A tryptophan on one of the target's helices was the landmark of this site, with helix, loop and strand residues of the starting binder gathered around it. The target was a TPM domain-containing protein from Haliscomenobacter, and the binder was an 80-residue miniprotein. Nothing here was measured: the structures were computed, and every effect on binding was judged from how a structure prediction model rated the interface.

Target sequence: MIKFLSSEEEKRVIDCIKEAEAATTGEIRVHLQGKVQKTAWEDALKVFDHLKMADTQDRNGVLIFIVPKDHQLVIIGDKGIHDRVMNHFWVGVRDEMLQHFRNKDFAGGLCAGVKLIGAKLHKHFPCGDADNGNELPDDISYDM

Starting binder sequence: SKEREEAVKKAMAIVAKVLTEAYDKGKEPELMDKDELLKMAEEKARELGIEVTEELRELMKEIISRPMIKMPKDFEKLNQ

Computed backbone of the complex, before any changes:
């Protein structure tokens, strides 16, 4: 199992995800992988499928897939959220995260990305009650 | 079904090859036309000897409809 984040950093990221999900029906997952197996694209697509990220009612799941050792980041959003944001939104999320990563602030980068995505999920897919994270499994996953 | 799972795996592999090639040419696949990406995926399937059934086409279209943003190449070379 890869330990990219300290226990405190992991808790910080989990808390960020829970806060972002509290106000939306959308789901955000972070996946940390030890190394690229085929390509970062194919590996991320396989994780998206394995985590059942397309199984939300509003097609509003978002995966942040990161391979720290191989310096890879892939962000996959489902069709529901993608249809409601500008194409440059996703590039902007990546670029904000990369500013943190360049400064070795990996938890900060993940949290920045989660917050940006969460704000759009809240805007377009609000929930009245915080019945928020039950559609999909764990907030953070590691090598599957 | 097992047949559906196999088709999904094929679709993911084909689309991933197309995205990799576009990225290697200096493109941002997220900013590319989705219909063009689907056409490229259908051509890639044929190059690989894979029949482009309606099911495969719909699965590839579904995958392409998801925004996928990858780390820029200059970051890949610098972060060591």
């Amino acid at each position: 199992m890869i330990k990219f984040l300290s226990s405190e950093e992991e808790k910080r990221v989990i808390d960020c995800i829970k806060e972002a999900e509290a106000a939306t029906t959308g789901e955000i997952r972070v996946h940390l992988q030890g190394k690229v197996q085929k390509t970062a694209w194919e590996d991320a697509l396989k994780v998206f499928d394995h985590l059942k990220m397309a199984d939300t009612q509003d097609r509003n799941g978002v995966l942040i897939f990161i391979v720290p050792k191989d310096h890879q980041l892939v962000i996959i959003g489902d069709k529901g959220i993608h249809d409601r944001v500008m194409n440059h939104f996703w590039v902007g999320v990546r670029d904000e995260m990369l500013q943190h990563f360049r400064n070795k602030d990996f938890a900060g980068g993940l949290c920045a990305g989660v917050k940006l995505i969460g704000a759009k999920l809240h805007k377009h897919f609000p929930c009245g009650d915080a019945d928020n994270g039950n559609e999909l499994p764990d907030d953070i996953s590691y090598d599957m | 079904s097992k047949e559906r799972e196999e088709a999904v795996k094929k679709a993911m592999a084909i689309v991933a090859k197309v995205l990799t090639e576009a990225y290697d040419k200096g493109k941002e696949p997220e900013l590319m036309d989705k219909d063009e990406l689907l056409k490229m995926a259908e051509e890639k399937a044929r190059e690989l000897g894979i029949e482009v059934t309606e099911e495969l086409r719909e699965l590839m279209k579904e995958i392409i409809s998801r925004p996928m943003i990858k780390m820029p190449k200059d970051f890949e070379k610098l972060n060591q």

The binder's first helix lay across that tryptophan, Trp41, and nearby target Leu45. A short binder strand and its flanking residues paired with the backbone of target Leu73, Ile75 and Gly77, and the binder's last helix reached target His71 and Leu98. Each round altered the parent sequence, meaning the best design up to that point. All changes were in the binder.

Round 1 tried p.Arg66Ile + p.Gln80Leu. Arg66 had rested against target Phe48 and Ile76 and formed a salt bridge with target Asp78, despite the like charge of target Arg59 nearby. Gln80 had touched target His71. The pair was strongly disfavored by the calculation, and the binder could no longer be placed reliably. A short, branched isoleucine could supply neither the reach nor the charge of arginine, a plausible cause, although the two changes were not separated.

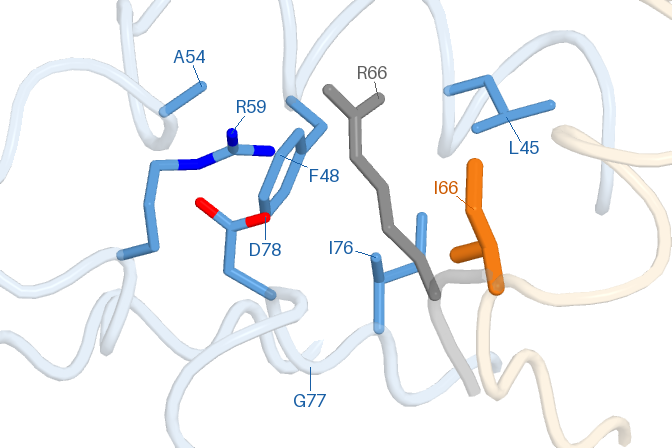
Binder p.Arg66Ile, with the old side chain in gray, the new one in orange and target residues, including Phe48, Arg59, Ile76 and Asp78, in blue. The close-ups each come from a single predicted structure, whose polar contacts are dashed; the description keeps to bonds found in a majority of the models.

Round 2 made p.Ile63Gln in the third helix, where the isoleucine had sat against target Leu45. Predicted binding was greatly reduced, and no dependable model of the complex emerged. A polar amide was probably a poor partner for leucine, which offers no side-chain hydrogen bonds to repay the loss of water.

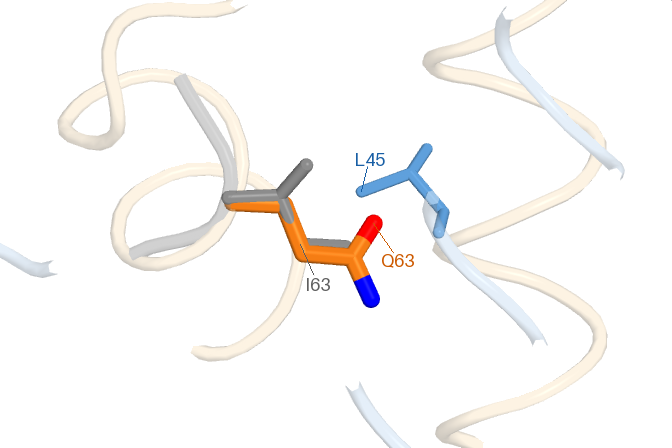
Binder p.Ile63Gln beside target Leu45.

In round 3, p.Met68Ile replaced a strand methionine that had contacted target Trp41, Leu45 and Ile76. Predicted binding was essentially unchanged, and the parent sequence was retained. Isoleucine still met target Trp41 and Ile76, though not Leu45. Elsewhere, binder Met12 reached target Asp49, while binder Glu28 lost its salt bridge to target Arg94. Being hydrophobic and well suited to strands, isoleucine seemed an adequate substitute.

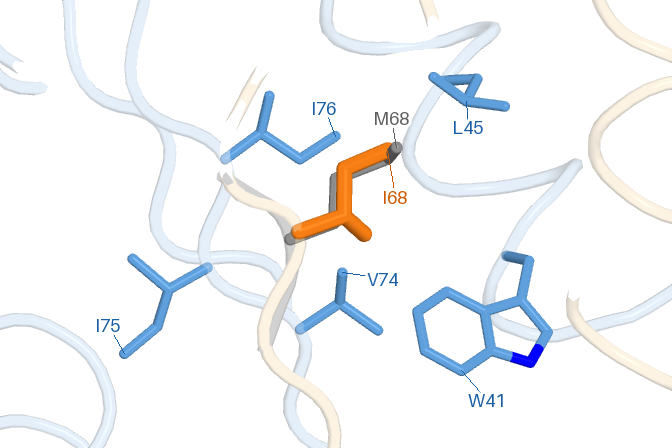
Binder p.Met68Ile with target Trp41, Leu45, Val74 and Ile76.

Round 4 combined p.Tyr23Leu + p.Ile63Ala, at positions that had touched target Trp41 and Leu45, respectively. The combination was predicted to impair binding severely, leaving the binder's placement uncertain. Trimming both side chains probably removed too much cover from this hydrophobic patch, but the share due to each was unknown.

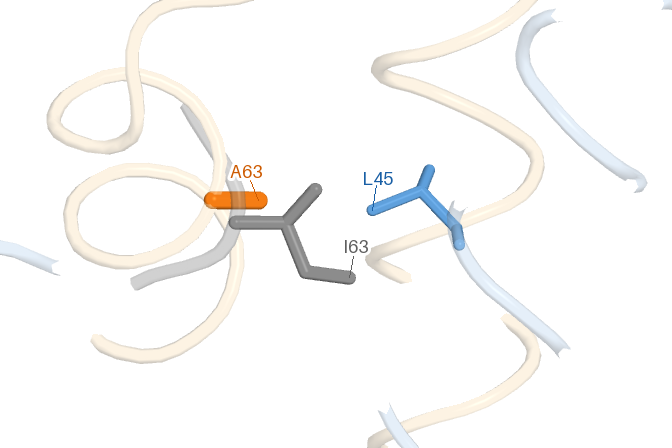
Binder p.Ile63Ala next to target Leu45.

Round 5 introduced p.Lys70Leu. The lysine had lain against target Trp41 and hydrogen-bonded to target Gln72, with a backbone hydrogen bond to target Arg94 as well. The variant was a poorer predicted binder. Leucine kept the tryptophan contact without the hydrogen bonds, and binder Ile69 came away from target Val91. Lysine apparently served as both a hydrocarbon surface and a polar partner, and leucine could fill only the first role.

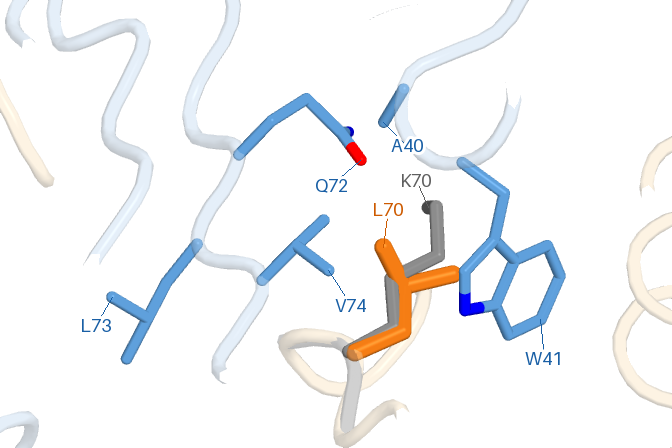
Binder p.Lys70Leu with target Ala40, Trp41 and Gln72.

Round 6 tested p.Arg66Lys, exchanging the arginine that had contacted target Phe48, Ile76 and Asp78. The change was predicted to destabilize the complex. Lysine stayed against target Phe48 and Ile76 and remained close to target Arg59, but the salt bridge to Asp78 was gone. Positive charge alone therefore seemed insufficient. The longer reach and broad guanidinium group of arginine were probably needed to engage the aspartate.

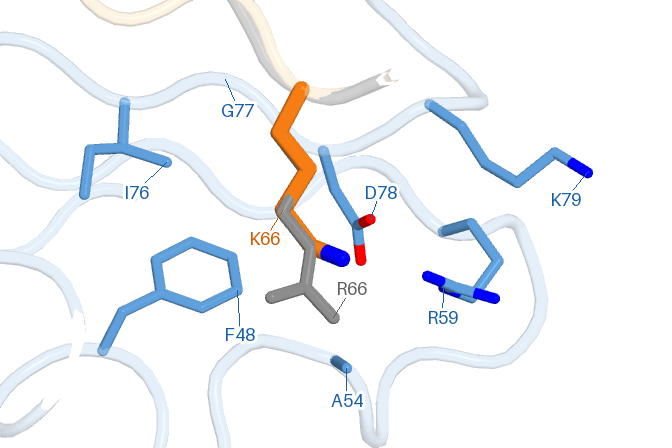
Binder p.Arg66Lys among target Phe48, Arg59, Ile76 and Asp78.

Round 7 brought p.Ala16Tyr to the first helix, where alanine had faced target Trp41 and Glu42. Predicted binding was sharply reduced, and the model settled on no trustworthy arrangement. The likeliest explanation was steric: where helices approach closely enough for a methyl group to make contact, a phenol ring may force them apart.

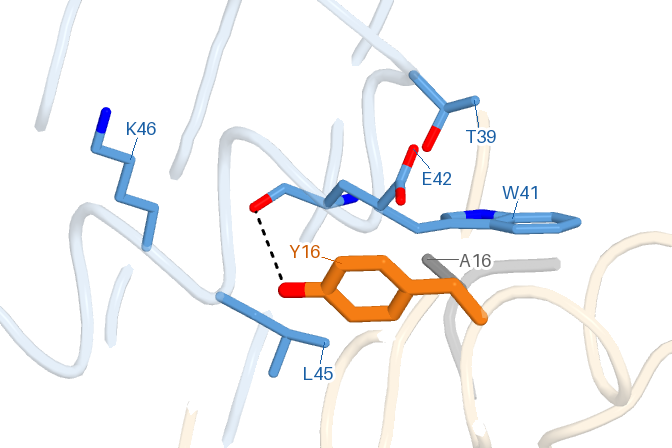
Binder p.Ala16Tyr with target Trp41, Glu42 and Leu45.

Round 8 made p.Val8Lys, earlier in the same helix, where valine had only grazed target Asp49. Predicted binding was improved, and this variant became the parent sequence. Lys8 formed a salt bridge with the aspartate. A long cationic side chain presumably suited this acidic edge well enough to outweigh the like charge of binder Glu5, which now also lay near Asp49.

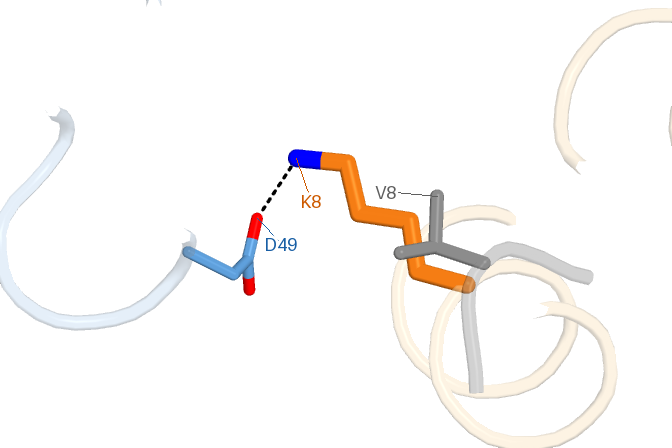
Binder p.Val8Lys beside target Asp49.

Round 9 paired p.Glu28Arg + p.Lys70Tyr. Glu28 had formed a salt bridge with target Arg94, and Lys70 had engaged target Trp41 and Gln72. The pair was disfavored by the calculation. Tyr70 contacted target Ala40, Trp41 and Gln72 and preserved the hydrogen bond to the glutamine, whereas Arg28 put a positive charge beside target Arg94. Binder Pro29, Pro72 and Glu76 lost their respective interactions with target Trp41, Arg94 and Gln72. Charge repulsion was a reasonable suspect, though the bulky tyrosine might also have disturbed its neighbors.

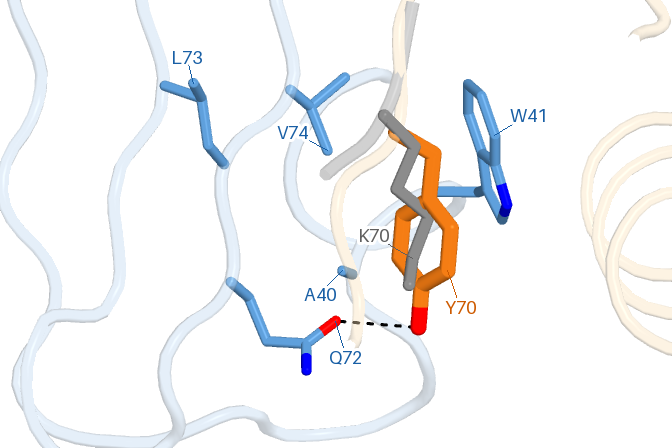
Binder p.Lys70Tyr with target Ala40, Trp41 and Gln72.

In round 10, p.Phe75Trp enlarged a ring that, in this parent sequence, had touched target His71, Leu98, Phe101 and Arg102. Predicted binding stayed about the same, and the change was not kept. Tryptophan left Arg102 and additionally reached target Ile66, Pro68, Gln72 and Phe106. Meanwhile, binder Pro29 parted from target Trp41, and binder Glu76 lost its hydrogen bond to target Gln72. The gains and losses may simply have cancelled.

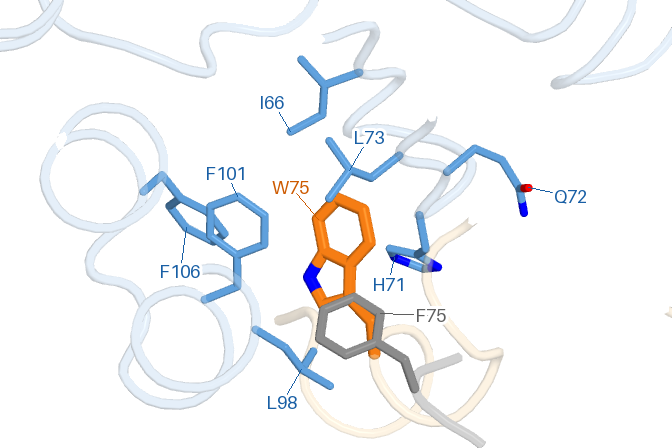
Binder p.Phe75Trp among target His71, Leu98, Phe101 and Phe106.

Round 11 tried p.Glu28Trp, replacing the acidic loop partner of target Arg94. This was predicted to impair binding. The indole lay against the arginine, binder Glu30 gained a backbone hydrogen bond to target Asn87, and binder Pro29 lost contact with target Trp41. Aromatic contact apparently did not make up for a complementary charge at this position.

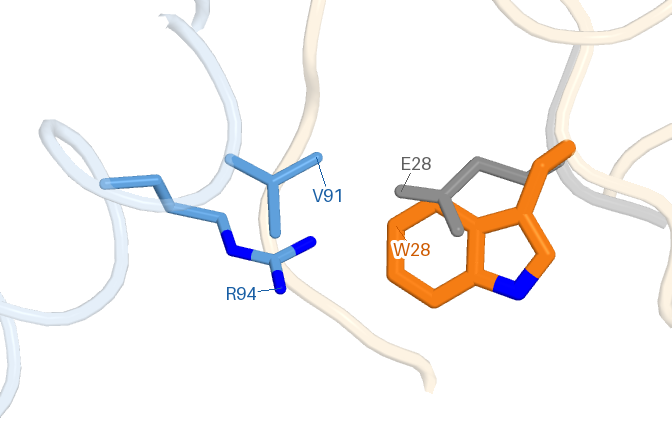
Binder p.Glu28Trp near target Val91 and Arg94.

Round 12 combined p.Arg66Lys + p.Phe75Val. The arginine had bridged to target Asp78, and the phenylalanine had lain among target His71, Leu98, Phe101 and Arg102. The result was a poorer predicted binder. Lys66 touched Asp78 without forming a salt bridge, and Val75 retained only Leu98 and Arg102. Binder Glu30 gained a salt bridge to target Arg94, while binder Glu76 lost its hydrogen bond to target Gln72. Since the lysine had already been disfavored alone, any separate cost of valine remained unclear.

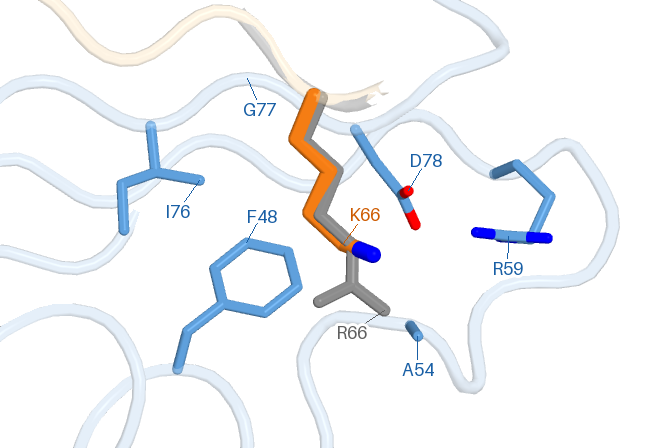
Binder p.Arg66Lys with target Phe48, Arg59, Ile76 and Asp78.

Round 13 made p.Met68Ile + p.Asn79Leu. Met68 had contacted target Trp41, Leu45 and Ile76, and Asn79 had leaned on target His71. The pair was favored by the calculation, and both changes joined Lys8 in the parent sequence. Each new side chain kept the same partners, so the contacts offered no clear explanation. The earlier neutral result for isoleucine hinted that Leu79 helped, perhaps as a better nonpolar surface for the histidine ring, but leucine was never tested alone.

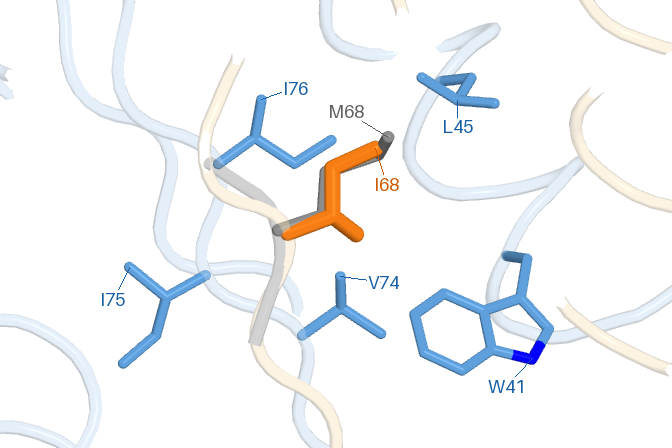
Binder p.Met68Ile among target Trp41, Leu45, Val74 and Ile76.

Round 14 introduced p.Met71Pro just beyond the strand. Methionine had touched target Leu98 and made a main-chain hydrogen bond with target Leu73. The change was predicted to destabilize the complex. Proline contacted both leucines, but the hydrogen bond disappeared, as did the salt bridge from binder Glu28 to target Arg94. Lacking an amide hydrogen, proline probably cut short the backbone pairing.

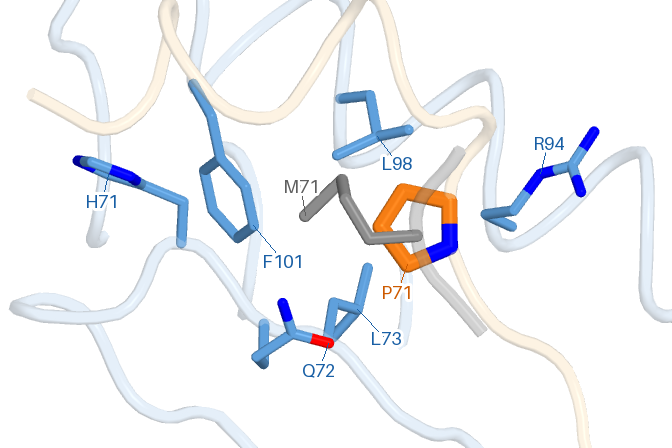
Binder p.Met71Pro with target Leu73, Arg94 and Leu98.

Round 15 tested p.Ala13Met + p.Ile63Val. Ala13 had scarcely reached target Glu42, while Ile63 had rested on target Leu45. This was a far poorer predicted binder. Met13 lay against the glutamate, Val63 still met the leucine, and binder Glu28 lost its bridge to target Arg94. These contacts did not explain so large an effect, since that bridge had also vanished in round 3 without penalty. A need for the full bulk of isoleucine would fit all the variants at position 63, but the methionine could also have been responsible.

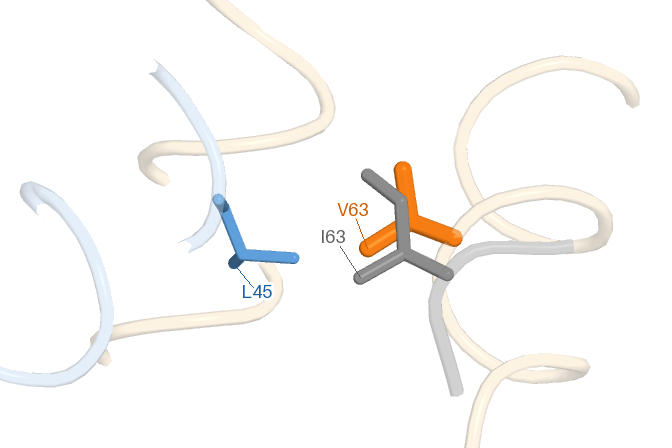
Binder p.Ile63Val beside target Leu45.

Round 16 paired p.Glu30Arg + p.Glu62Gly. Glu30 had had no consistent partner on the target, whereas Glu62 had formed a salt bridge with target Arg59. Predicted binding was reduced. Arg30 merely brushed target Asn87 and Val91, Gly62 made no lasting contact, and binder Glu28 again lost its bridge to target Arg94. The missing charge pairs, or the tendency of glycine to loosen a helix, could have contributed, although neither change was isolated.

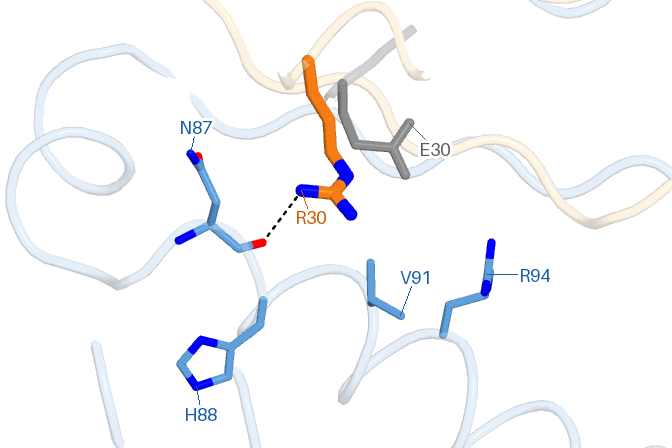
Binder p.Glu30Arg near target Asn87, His88, Val91 and Arg94.

Round 17 made p.Asp74Glu in the last helix, where aspartate had made no regular contact with the target. The change was predicted to improve binding and was carried forward. Glu74 formed a salt bridge with target Arg102, probably because the extra methylene brought its carboxylate within reach. Binder Leu31, Ile68 and Met71 gained contacts with target Val91, Val74 and Arg94, respectively, while binder Pro72 left target Arg94 and binder Phe75 left target Leu98.

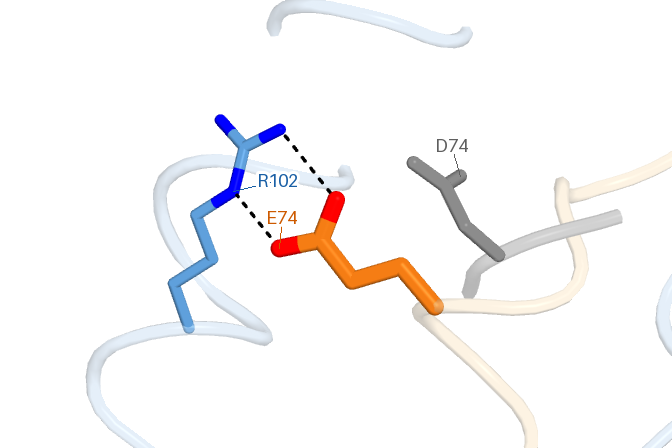
Binder p.Asp74Glu beside target Arg102.

The best design overall carried p.Val8Lys + p.Met68Ile + p.Asp74Glu + p.Asn79Leu. It was a far better predicted binder than the starting design, and its interface was modelled with confidence.

Final binder sequence: SKEREEAKKKAMAIVAKVLTEAYDKGKEPELMDKDELLKMAEEKARELGIEVTEELRELMKEIISRPIIKMPKEFEKLLQ

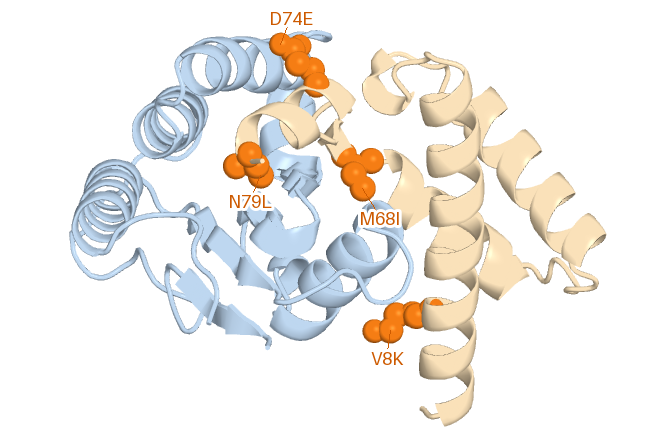
The whole final complex, with the target in pale blue, the binder in pale orange and side chains that differ from the start as orange spheres.

Taken together, the predictions favored a close hydrophobic fit over target Trp41 and Leu45, with a small residue at binder position 16, isoleucine at 63, and methionine or isoleucine at 68. Along the target's strand, they favored intact backbone pairing through binder positions 67, 69 and 71, arginine at 66 to reach target Asp78, and lysine at 70 to cover target Trp41 while hydrogen-bonding to target Gln72. Near target His71 and Phe101, either phenylalanine or tryptophan served at binder position 75, and the best design had leucine at 79.

Around this core, the calculations preferred complementary charges with enough reach: binder Lys8, Glu28, Glu62 and Glu74 opposite target Asp49, Arg94, Arg59 and Arg102, respectively. The clearest things to avoid in the binder were bulk at 16, a polar residue at 63, lysine in place of Arg66, a purely nonpolar side chain at 70, proline at 71 and loss of the acid at 28. Smaller residues at 63 and glycine at 62 also appeared in disfavored designs, though only alongside other changes.